Mutating an antibody Fv against a CheW-like domain

The target is a CheW-like domain-containing protein from a Chloroflexota bacterium.

Target sequence: MRVIFEDVVVPDVGSLDLSVPATPEIRISAVRARQLVGIYMGNYVGLFLHGQTLDELVVREDRVYWRVPVILSRGRQGRIGIVGAVDVDADTGELMLDDLLIAEIKENARNLTTRQALEPVG

Starting heavy and light chains, each numbered sequentially: VH: QVQLQESGPGLVKPSETLSLTCTVSGGSISSGNAFLGWIRQPPGKGLEWIGSIDFEGITNYNPSLKSRVTISVDTSKNQFSLKMNSMTAADTAVYYCAREDFPSEDDYYDRDSERKFYWGQGTLVTVSS VL: QSALTQPPSVSGAPGQRVAISCTGSSANTGSIAYVHWYQQLPRTAPKLLIYGADRRPSGVPDRFSGSQSGTSASLVITGLQPEDEADYFCQSVRGNVGSLVFGTGTKVTVL

Predicted starting complex, target first:
Amino acid sequence: MRVIFEDVVVPDVGSLDLSVPATPEIRISAVRARQLVGIYMGNYVGLFLHGQTLDELVVREDRVYWRVPVILSRGRQGRIGIVGAVDVDADTGELMLDDLLIAEIKENARNLTTRQALEPVG
Amino acid sequence: QVQLQESGPGLVKPSETLSLTCTVSGGSISSGNAFLGWIRQPPGKGLEWIGSIDFEGITNYNPSLKSRVTISVDTSKNQFSLKMNSMTAADTAVYYCAREDFPSEDDYYDRDSERKFYWGQGTLVTVSS
Amino acid sequence: QSALTQPPSVSGAPGQRVAISCTGSSANTGSIAYVHWYQQLPRTAPKLLIYGADRRPSGVPDRFSGSQSGTSASLVITGLQPEDEADYFCQSVRGNVGSLVFGTGTKVTVL
Repeated sequence: MRVIFEDVVVPDVGSLDLSVPATPEIRISAVRARQLVGIYMGNYVGLFLHGQTLDELVVREDRVYWRVPVILSRGRQGRIGIVGAVDVDADTGELMLDDLLIAEIKENARNLTTRQALEPVG
Repeated sequence: QVQLQESGPGLVKPSETLSLTCTVSGGSISSGNAFLGWIRQPPGKGLEWIGSIDFEGITNYNPSLKSRVTISVDTSKNQFSLKMNSMTAADTAVYYCAREDFPSEDDYYDRDSERKFYWGQGTLVTVSS
Repeated sequence: QSALTQPPSVSGAPGQRVAISCTGSSANTGSIAYVHWYQQLPRTAPKLLIYGADRRPSGVPDRFSGSQSGTSASLVITGLQPEDEADYFCQSVRGNVGSLVFGTGTKVTVL
């Protein structure tokens, strides 16, 4: 698991000052964060959008997030590519979504492949 | 087979608190990717989502009801519950409990895994003096 | 705004095709999220009919189909049968998983 610090001042030369929450609370597992992103994306943003296995924890402004990659994947064609990422608050499970992020994910998915709207008759 | 059954009073006086319980059979309330929810339907009208809770205790509430609603889970009894304070005549409705199961992560690449949504039979709650 | 708009009623004779629209606010990204559809027979609980705009669960006949484009979704019933007389609701989310919003509902009448 990698830990990424965002919004940190990094000097050219000298001491690096990292702020870590004194008692960070992880109440939402990495697996659950992936599930929440996958559920939202696949059900409400685009067919074949999934959360990917993650290996990144993000520390930003004294909060901790799971960074969940979003992939476009079709059953018979397999994984096509990464179309974005969603940060999930590791304490509350809140998805850091806004209309711009959703629009970018939709656009990236559209650019990667011809949209296929049909599913096999079930 | 997962089945849901609501229980609680059918009559509530104005200003009192409604308390309903949903009992789940045929499957654990804490297994898989289940979302547990409450939805109501005033007589002759549409469906209104009240709120939901997941297996890790994450709750979401309808903003218009949030100030007077609490949803909780009791895994030892395989039950989840709704409490709604300050009931009025406008709250008269059929109350449904519901459960939505999403495919597990192992099934993400198995395109044939389907979504399951289970409803209780509904219980009429009348708010009257 | 907080509800998805559906026509209050549609009707058709047995064997005909009917369509039910579901329209969200265009204020967000210029499109609505994918919707799910539920069938509610009289005096019964709703039943999931279509999910992810156009996918059918096991046991749902192929005469039910869904589609979505822009801010509008549609449920189509072909080969209309008397047992299809019911209320139909679309459903989406606002902002987060588990935060549901339902459509206003459509009564289908079989003549």

All structures and binding effects here are model predictions, and experiments might show something different.

Mutant 1. With light Leu100Gly, in CDR-L3, predicted binding comes out far weaker than for the starting design. The leucine makes no lasting contact with the target, yet with glycine the model cannot place the antibody reliably. No lost contact explains this. Glycine removes the side chain and loosens the backbone, so the leucine may support the loop that presents light Val93 and Val97 to the target. The starting sequence remains our working design, the best so far and the parent of the next mutant.

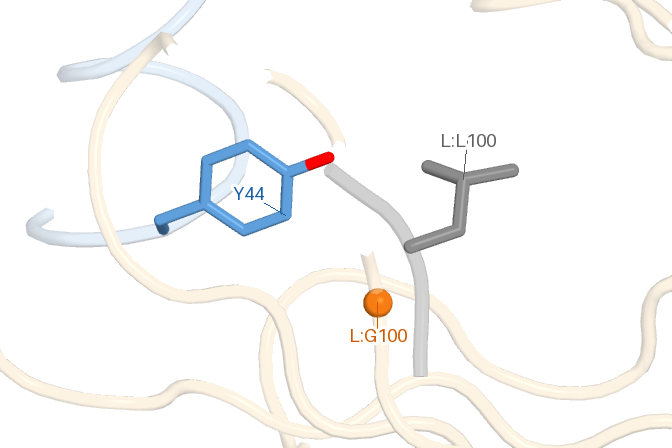
Light Leu100Gly near target Tyr44, with the old side chain in gray, the new one in orange and target residues in blue. In every panel, a dashed line is a polar contact in that particular model; the discussion ignores those that don't recur across predictions.

Mutant 2. Taken on its own, light Arg56Gly in CDR-L2 appears binding-neutral in the prediction. Neither residue engages the target consistently. The antibody settles somewhat differently: heavy Tyr109 comes to lie against target His50 and Gly75, while heavy Phe55 leaves target Arg32. These changes may offset each other, and the mutation is not kept.

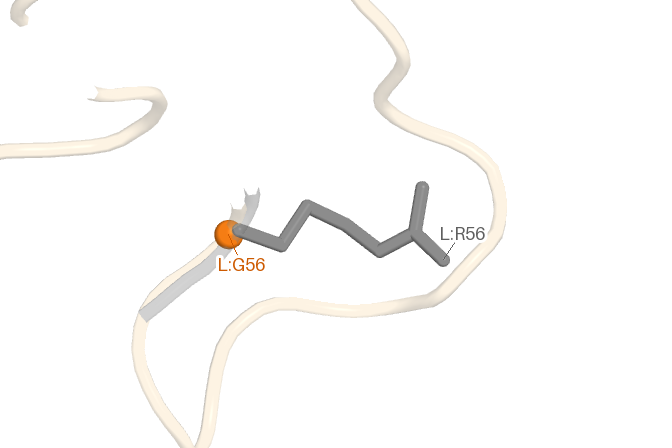
Light Arg56Gly, with the old binder laid onto the new pose and no target residue close enough to draw.

Mutant 3. Following heavy Phe102Val and light Thr29His, the target is expected to be bound far worse than by the working design. Beforehand, Phe102 in CDR-H3 rests against Ile39 and Asn43 on a target helix, and Thr29 in CDR-L1 lies against target Asp99. Afterwards, no dependable binding arrangement emerges. Valine may be too short to cover the surface that the ring covers, but this mutant alone cannot tell us which mutation is responsible. Both are discarded.

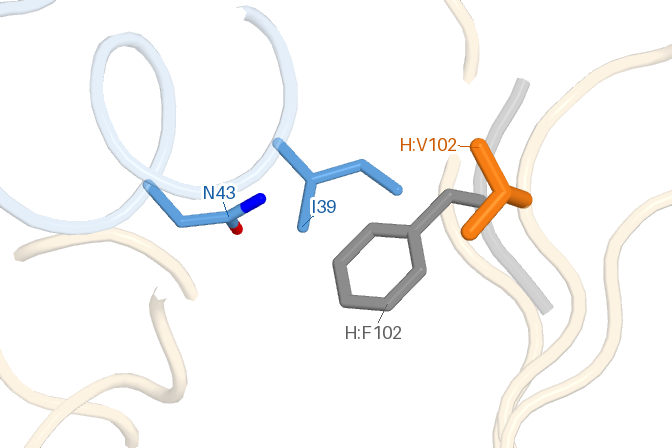
Heavy Phe102Val beside target Ile39 and Asn43, with the mutant laid onto the earlier design's pose.

Mutant 4. For binding to the target, the pair heavy Tyr108Arg and light Asn28Thr is predicted to be beneficial. In CDR-H3, Tyr108 only grazes target His50. Arginine hydrogen-bonds to His50 and to the backbone of target Gly38 and Leu49, and lies along Gly42 and Leu47. Its long chain and several hydrogen-bond donors seem well suited to reaching exposed backbone carbonyls. Light position 28, in CDR-L1, just brushes target Asp99 before and after.

The antibody also repositions. Heavy Gly32 gains a backbone hydrogen bond to target Arg32, heavy Phe35 meets target Leu36, and heavy Glu105 meets target His50. Heavy Phe55 and Glu56 lose their packing against target Arg32, and heavy Arg115 loses a hydrogen bond to target Asn43. The contacts suggest the arginine matters more, although this mutant does not separate the two mutations. Both enter the working design.

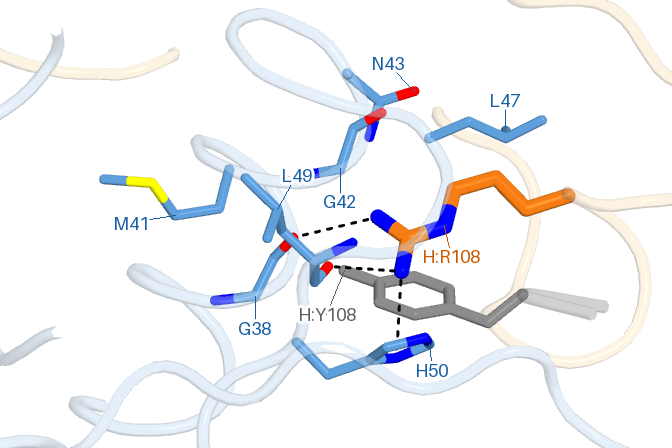
Heavy Tyr108Arg among target Gly38, Gly42, Leu47, Leu49 and His50, with the old binder laid onto the new pose.

Mutant 5. With light Thr29His, the antibody may well bind just as before, according to the model. Threonine now only skims target Asp99, and histidine does the same. This points to heavy Phe102Val as the likelier cause of the loss in mutant 3, though the background has since changed. Threonine stays.

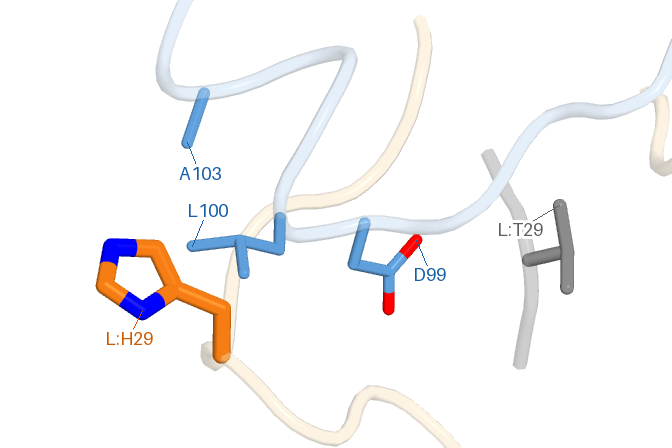
Light Thr29His near target Asp99, Leu100 and Ala103, with the old binder laid onto the new pose.

Mutant 6. The heavy Phe35Ser mutant, altered in CDR-H1, is predicted to bind the target far worse. Phenylalanine sits against target Leu36 and Ile39, nonpolar neighbors on one face of the helix. With serine, the model finds no convincing complex. A small polar side chain presumably cannot replace the broad ring against this patch, and Phe35 is retained.

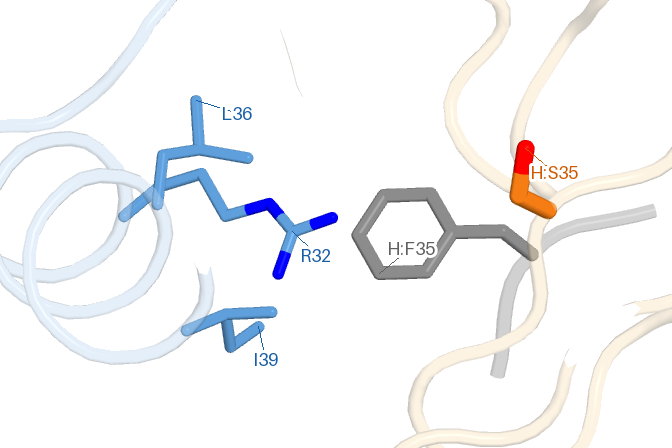
Heavy Phe35Ser beside target Arg32, Leu36 and Ile39.

Mutant 7. With light Val97Pro, in CDR-L3, computed binding comes out stronger than for the working design. Valine touches target Ile39 and Tyr40, and proline keeps both while adding Leu36. Nearby, light Gly95 forms a backbone-to-backbone hydrogen bond with target Leu95, and light Asn96 moves its hydrogen bond from the backbone of Leu95 to that of target Gly93. Proline is nonpolar and restricts the backbone, so it may both fit the helix face and steady the loop. It is carried forward.

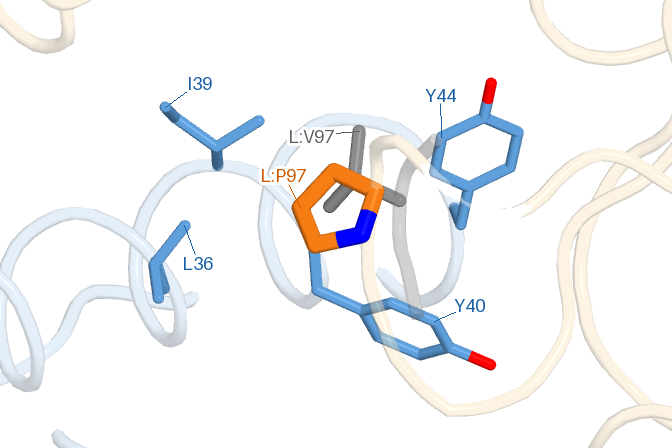
Light Val97Pro against target Leu36, Ile39, Tyr40 and Tyr44.

Mutant 8. Taken on its own, light Val93Pro, also in CDR-L3, appears to favor binding in the prediction. Valine and proline both nestle against target Tyr40 and Tyr44, so the contact changes lie elsewhere. Light Ile32 meets target Asp99, and light Asn96 lies against target Leu95 and regains the hydrogen bond to its backbone. Light Gly95 gives up its bond to Leu95, and heavy Glu105 loses one to target His50. Proline rings often stack well on aromatic side chains, and a stiffer loop may also help, but the contacts do not settle the cause. The mutation joins the working design.

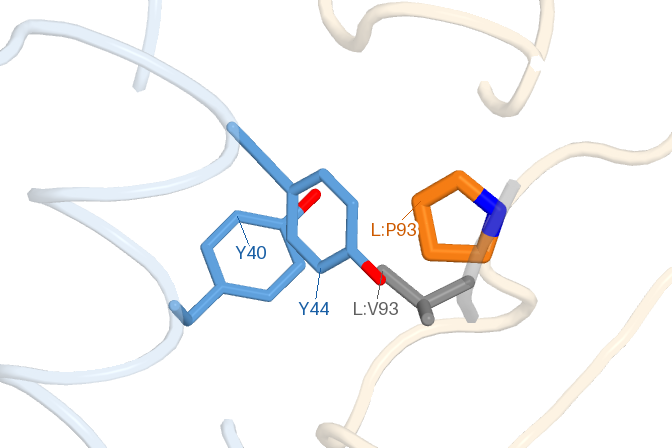
Light Val93Pro against target Tyr40 and Tyr44.

Mutant 9. Following heavy Phe55Gln, in CDR-H2, the target is expected to be bound about as well as by the working design. Phenylalanine has only marginal contact with target Arg32, and glutamine has none that persists. The backbone hydrogen bond from heavy Gly32 to target Arg32 disappears, as does the salt bridge between heavy Glu105 and target Arg34. Such exposed polar contacts compete with water, which may be why losing them costs so little. The mutation is not adopted.

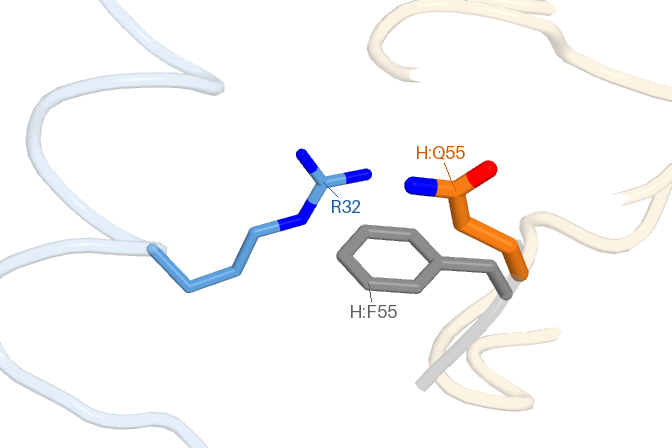
Heavy Phe55Gln near target Arg32.

Mutant 10. For binding to the target, light Thr28Asn is computed to be inconsequential. Either residue makes only glancing contact with target Asp99. Because this reverses one mutation of mutant 4, it supports crediting that gain to heavy Tyr108Arg. The working design keeps threonine.

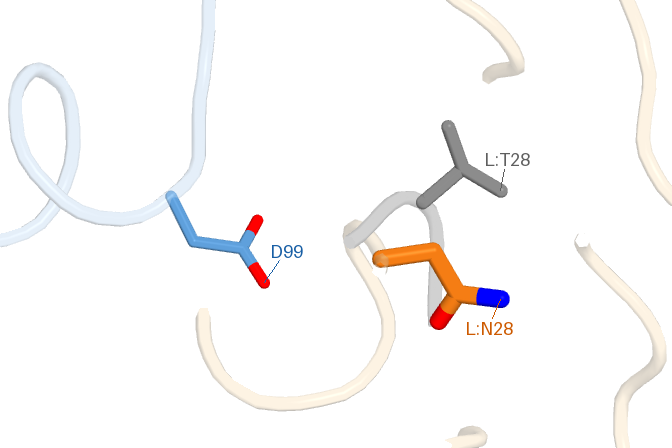
Light Thr28Asn near target Asp99.

Mutant 11. With light Tyr34Leu, in CDR-L1, the model suggests that the antibody may well bind as avidly as before. In the working design, tyrosine only brushes target Asn43 and Tyr44. Leucine lies against Tyr44 and forms a backbone-to-backbone hydrogen bond with it, but neighboring light Ala33 loses its contact with that same residue. One contact seems to replace another, and tyrosine stays.

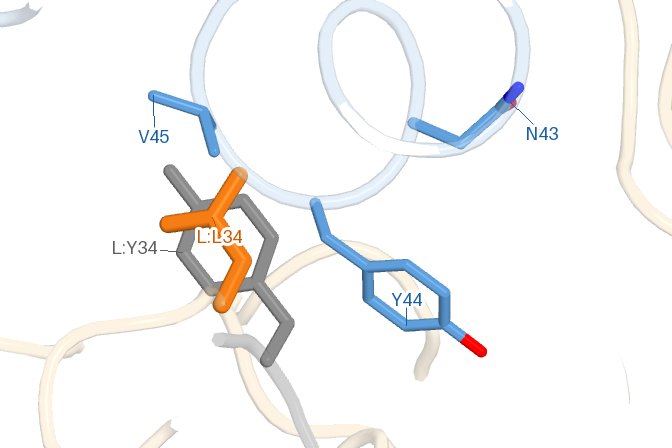
Light Tyr34Leu beside target Asn43, Tyr44 and Val45.

Mutant 12. The mutant combining heavy Phe35Met and heavy Pro103Gln is predicted to bind far worse. Where Phe35 covers target Leu36 and Ile39, methionine hardly reaches Ile39. In CDR-H3, a faint contact between Pro103 and target Asn43 gives way to an equally faint one between glutamine and target His50.

The antibody sits differently, and the contacts of heavy Gly32 with target Arg32, heavy Ile58 with target Ile28, and heavy Phe102 with target Tyr44 are lost. Light Tyr34 and Pro93 now lean on target Asn43, and light Arg55 on target Phe48. A flexible methionine may be a poor substitute for a flat ring despite being nonpolar, but the glutamine could share the blame. Neither is kept.

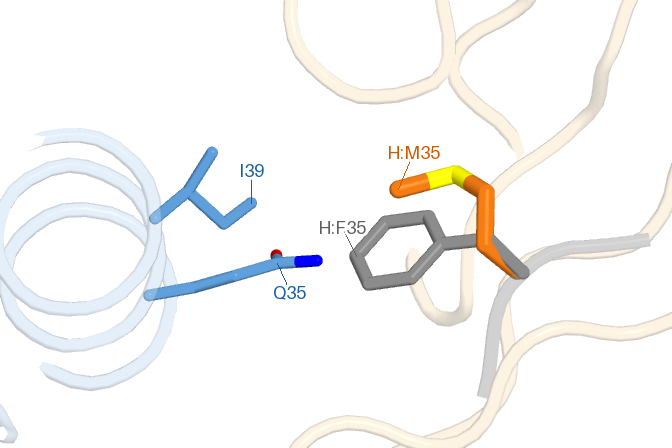
Heavy Phe35Met near target Gln35 and Ile39, with the old binder laid onto the new pose.

Mutant 13. With heavy Tyr109Asn and light Asn96Asp, modelled binding comes out far weaker than for the working design. Tyr109, in CDR-H3, lies against target Leu47 and Phe48 and hydrogen-bonds to His50. Asn96, in CDR-L3, touches target Leu95 and hydrogen-bonds to the backbone of Gly93 and Leu95. Neither replacement holds any regular contact, and heavy Phe102 also leaves target Tyr44. Asparagine is probably too small and polar for the Leu47 and Phe48 patch, while aspartate cannot donate side-chain hydrogen bonds to backbone carbonyls. Either could account for the loss, and both are discarded.

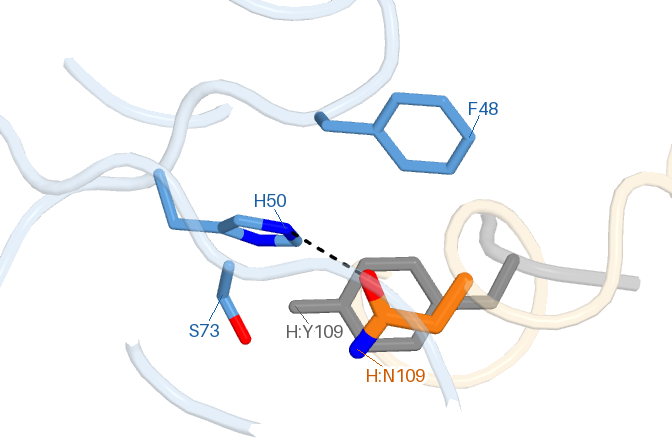
Heavy Tyr109Asn near target Phe48, His50 and Ser73, with the old binder laid onto the new pose.

Mutant 14. Taken together, heavy Tyr109Leu and light Tyr34Leu appear binding-neutral in the prediction. Heavy Leu109 preserves the contact with target Leu47 and Phe48 but cannot hydrogen-bond to His50. Light Leu34 again replaces a slight contact with packing and a backbone hydrogen bond at target Tyr44. Since light Tyr34Leu alone makes little difference, we can infer that nonpolar bulk matters more at heavy 109 than the tyrosine hydroxyl does. The working design is unchanged.

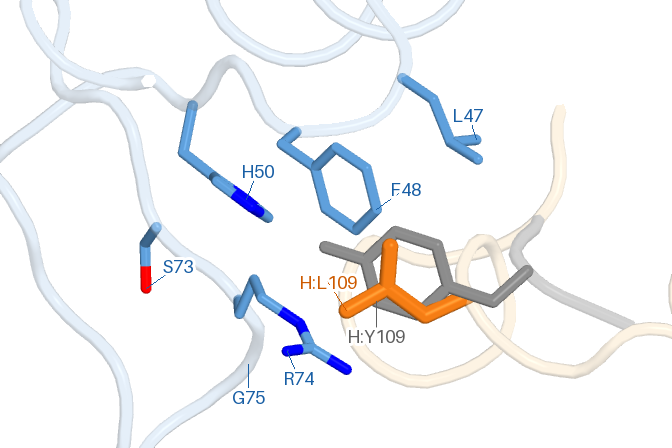
Heavy Tyr109Leu beside target Leu47, Phe48 and His50.

Mutant 15. Following heavy Phe35Arg, the target is expected to be bound far worse than by the working design. The ring's contact with target Leu36 and Ile39 goes, and the model gives no trustworthy placement of the antibody. Arginine is large, but it would bring a charge to a nonpolar patch close to target Arg32. Together with serine and, less cleanly, methionine, it suggests that this site needs both the shape and the nonpolar character of the ring. Phe35 stays.

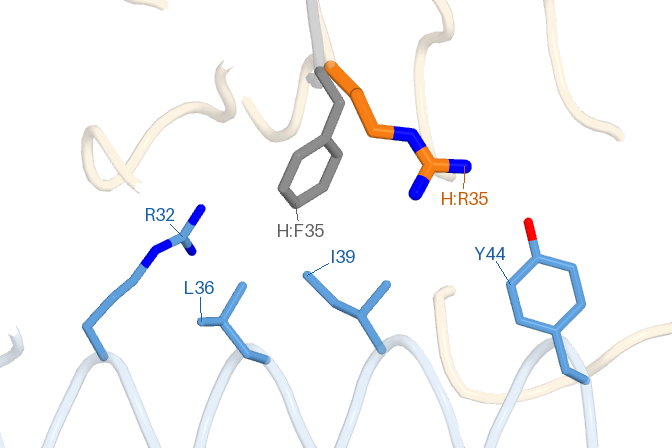
Heavy Phe35Arg near target Arg32, Leu36, Ile39 and Tyr44, with the mutant laid onto the earlier design's pose.

Mutant 16. For binding to the target, heavy Pro103Leu is predicted to make little difference. Proline merely grazes target Asn43, whereas leucine makes a backbone hydrogen bond to it. Meanwhile, heavy Arg108 loses a hydrogen bond to the backbone of target Leu47. Proline thus seems dispensable here, which casts more suspicion on heavy Phe35Met in mutant 12, although glutamine is never tested alone. The mutation is not carried forward.

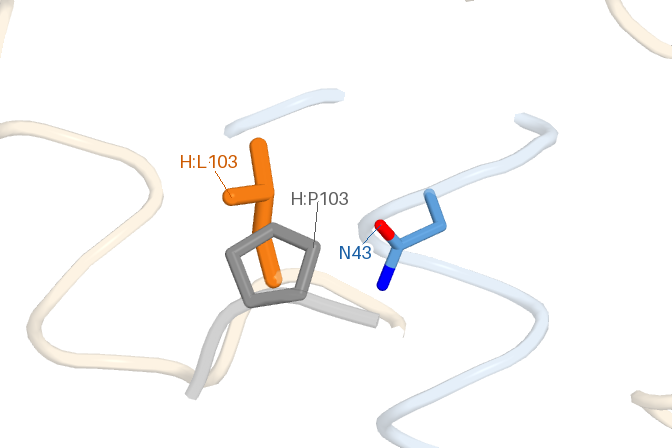
Heavy Pro103Leu beside target Asn43.

Mutant 17. With heavy Asn33Phe, in CDR-H1, the antibody may well bind just as before, by the model's estimate. Asparagine scarcely reaches target Ile39, and phenylalanine settles against it. Heavy Phe55 returns to target Arg32, while light Ser31 gains a backbone-to-backbone hydrogen bond with target Asp99 and touches Ala103. However, light Ile32 leaves target Asp99 and Ile102, and light Asn96 loses its hydrogen bond to the backbone of target Leu95. The gains and losses appear to balance, and asparagine stays.

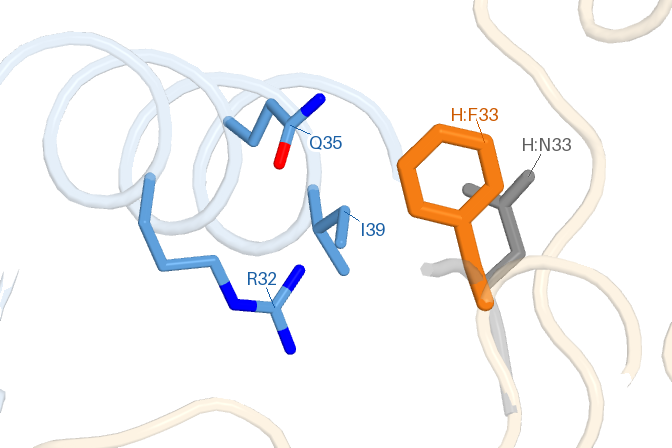
Heavy Asn33Phe near target Arg32, Gln35 and Ile39.

The best design overall is mutant 8, which carries heavy Tyr108Arg with light Asn28Thr, Val93Pro and Val97Pro. It is predicted to bind far better than the starting design, and the model has moderate confidence in its interface.

Final sequences: VH: QVQLQESGPGLVKPSETLSLTCTVSGGSISSGNAFLGWIRQPPGKGLEWIGSIDFEGITNYNPSLKSRVTISVDTSKNQFSLKMNSMTAADTAVYYCAREDFPSEDDRYDRDSERKFYWGQGTLVTVSS VL: QSALTQPPSVSGAPGQRVAISCTGSSATTGSIAYVHWYQQLPRTAPKLLIYGADRRPSGVPDRFSGSQSGTSASLVITGLQPEDEADYFCQSPRGNPGSLVFGTGTKVTVL

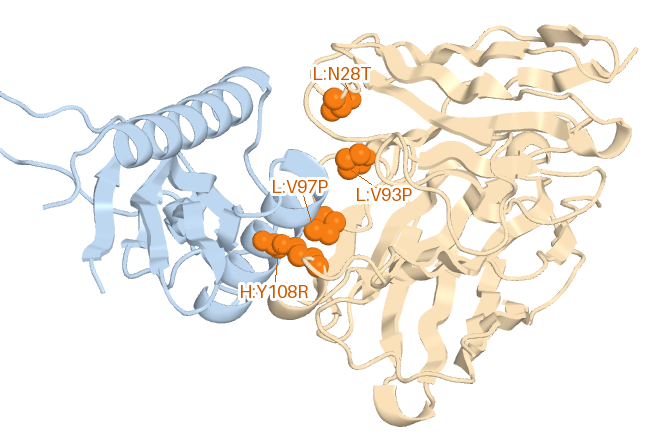
The whole final complex, with the target in pale blue, the binder in pale orange and side chains that differ from the start as orange spheres.

The predictions favor a binder that covers the target helix face formed by Leu36, Ile39, Tyr40 and Tyr44 with well-fitting rings. That means phenylalanine at heavy 35, probably phenylalanine at heavy 102, and proline in preference to valine at light 93 and 97. Beside this face, they favor arginine at heavy 108, hydrogen-bonding to His50 and the nearby target backbone, and a large nonpolar side chain at heavy 109, either tyrosine or leucine, against target Leu47 and Phe48. Asparagine at light 96 suits the backbone of target Gly93 and Leu95, though its contribution is not isolated.

Heavy Asp54 and Glu105 form salt bridges with target Arg32 and Arg34, but the former is untested and the latter can be lost with little predicted effect. Heavy 33, 55 and 103 and light 28, 29, 34 and 56 each tolerate a substitution without a computed gain. The predictions argue against small polar or charged residues on the nonpolar patches, against giving up the ring at heavy 35, and against glycine at light 100, where leucine seems to matter without contacting the target.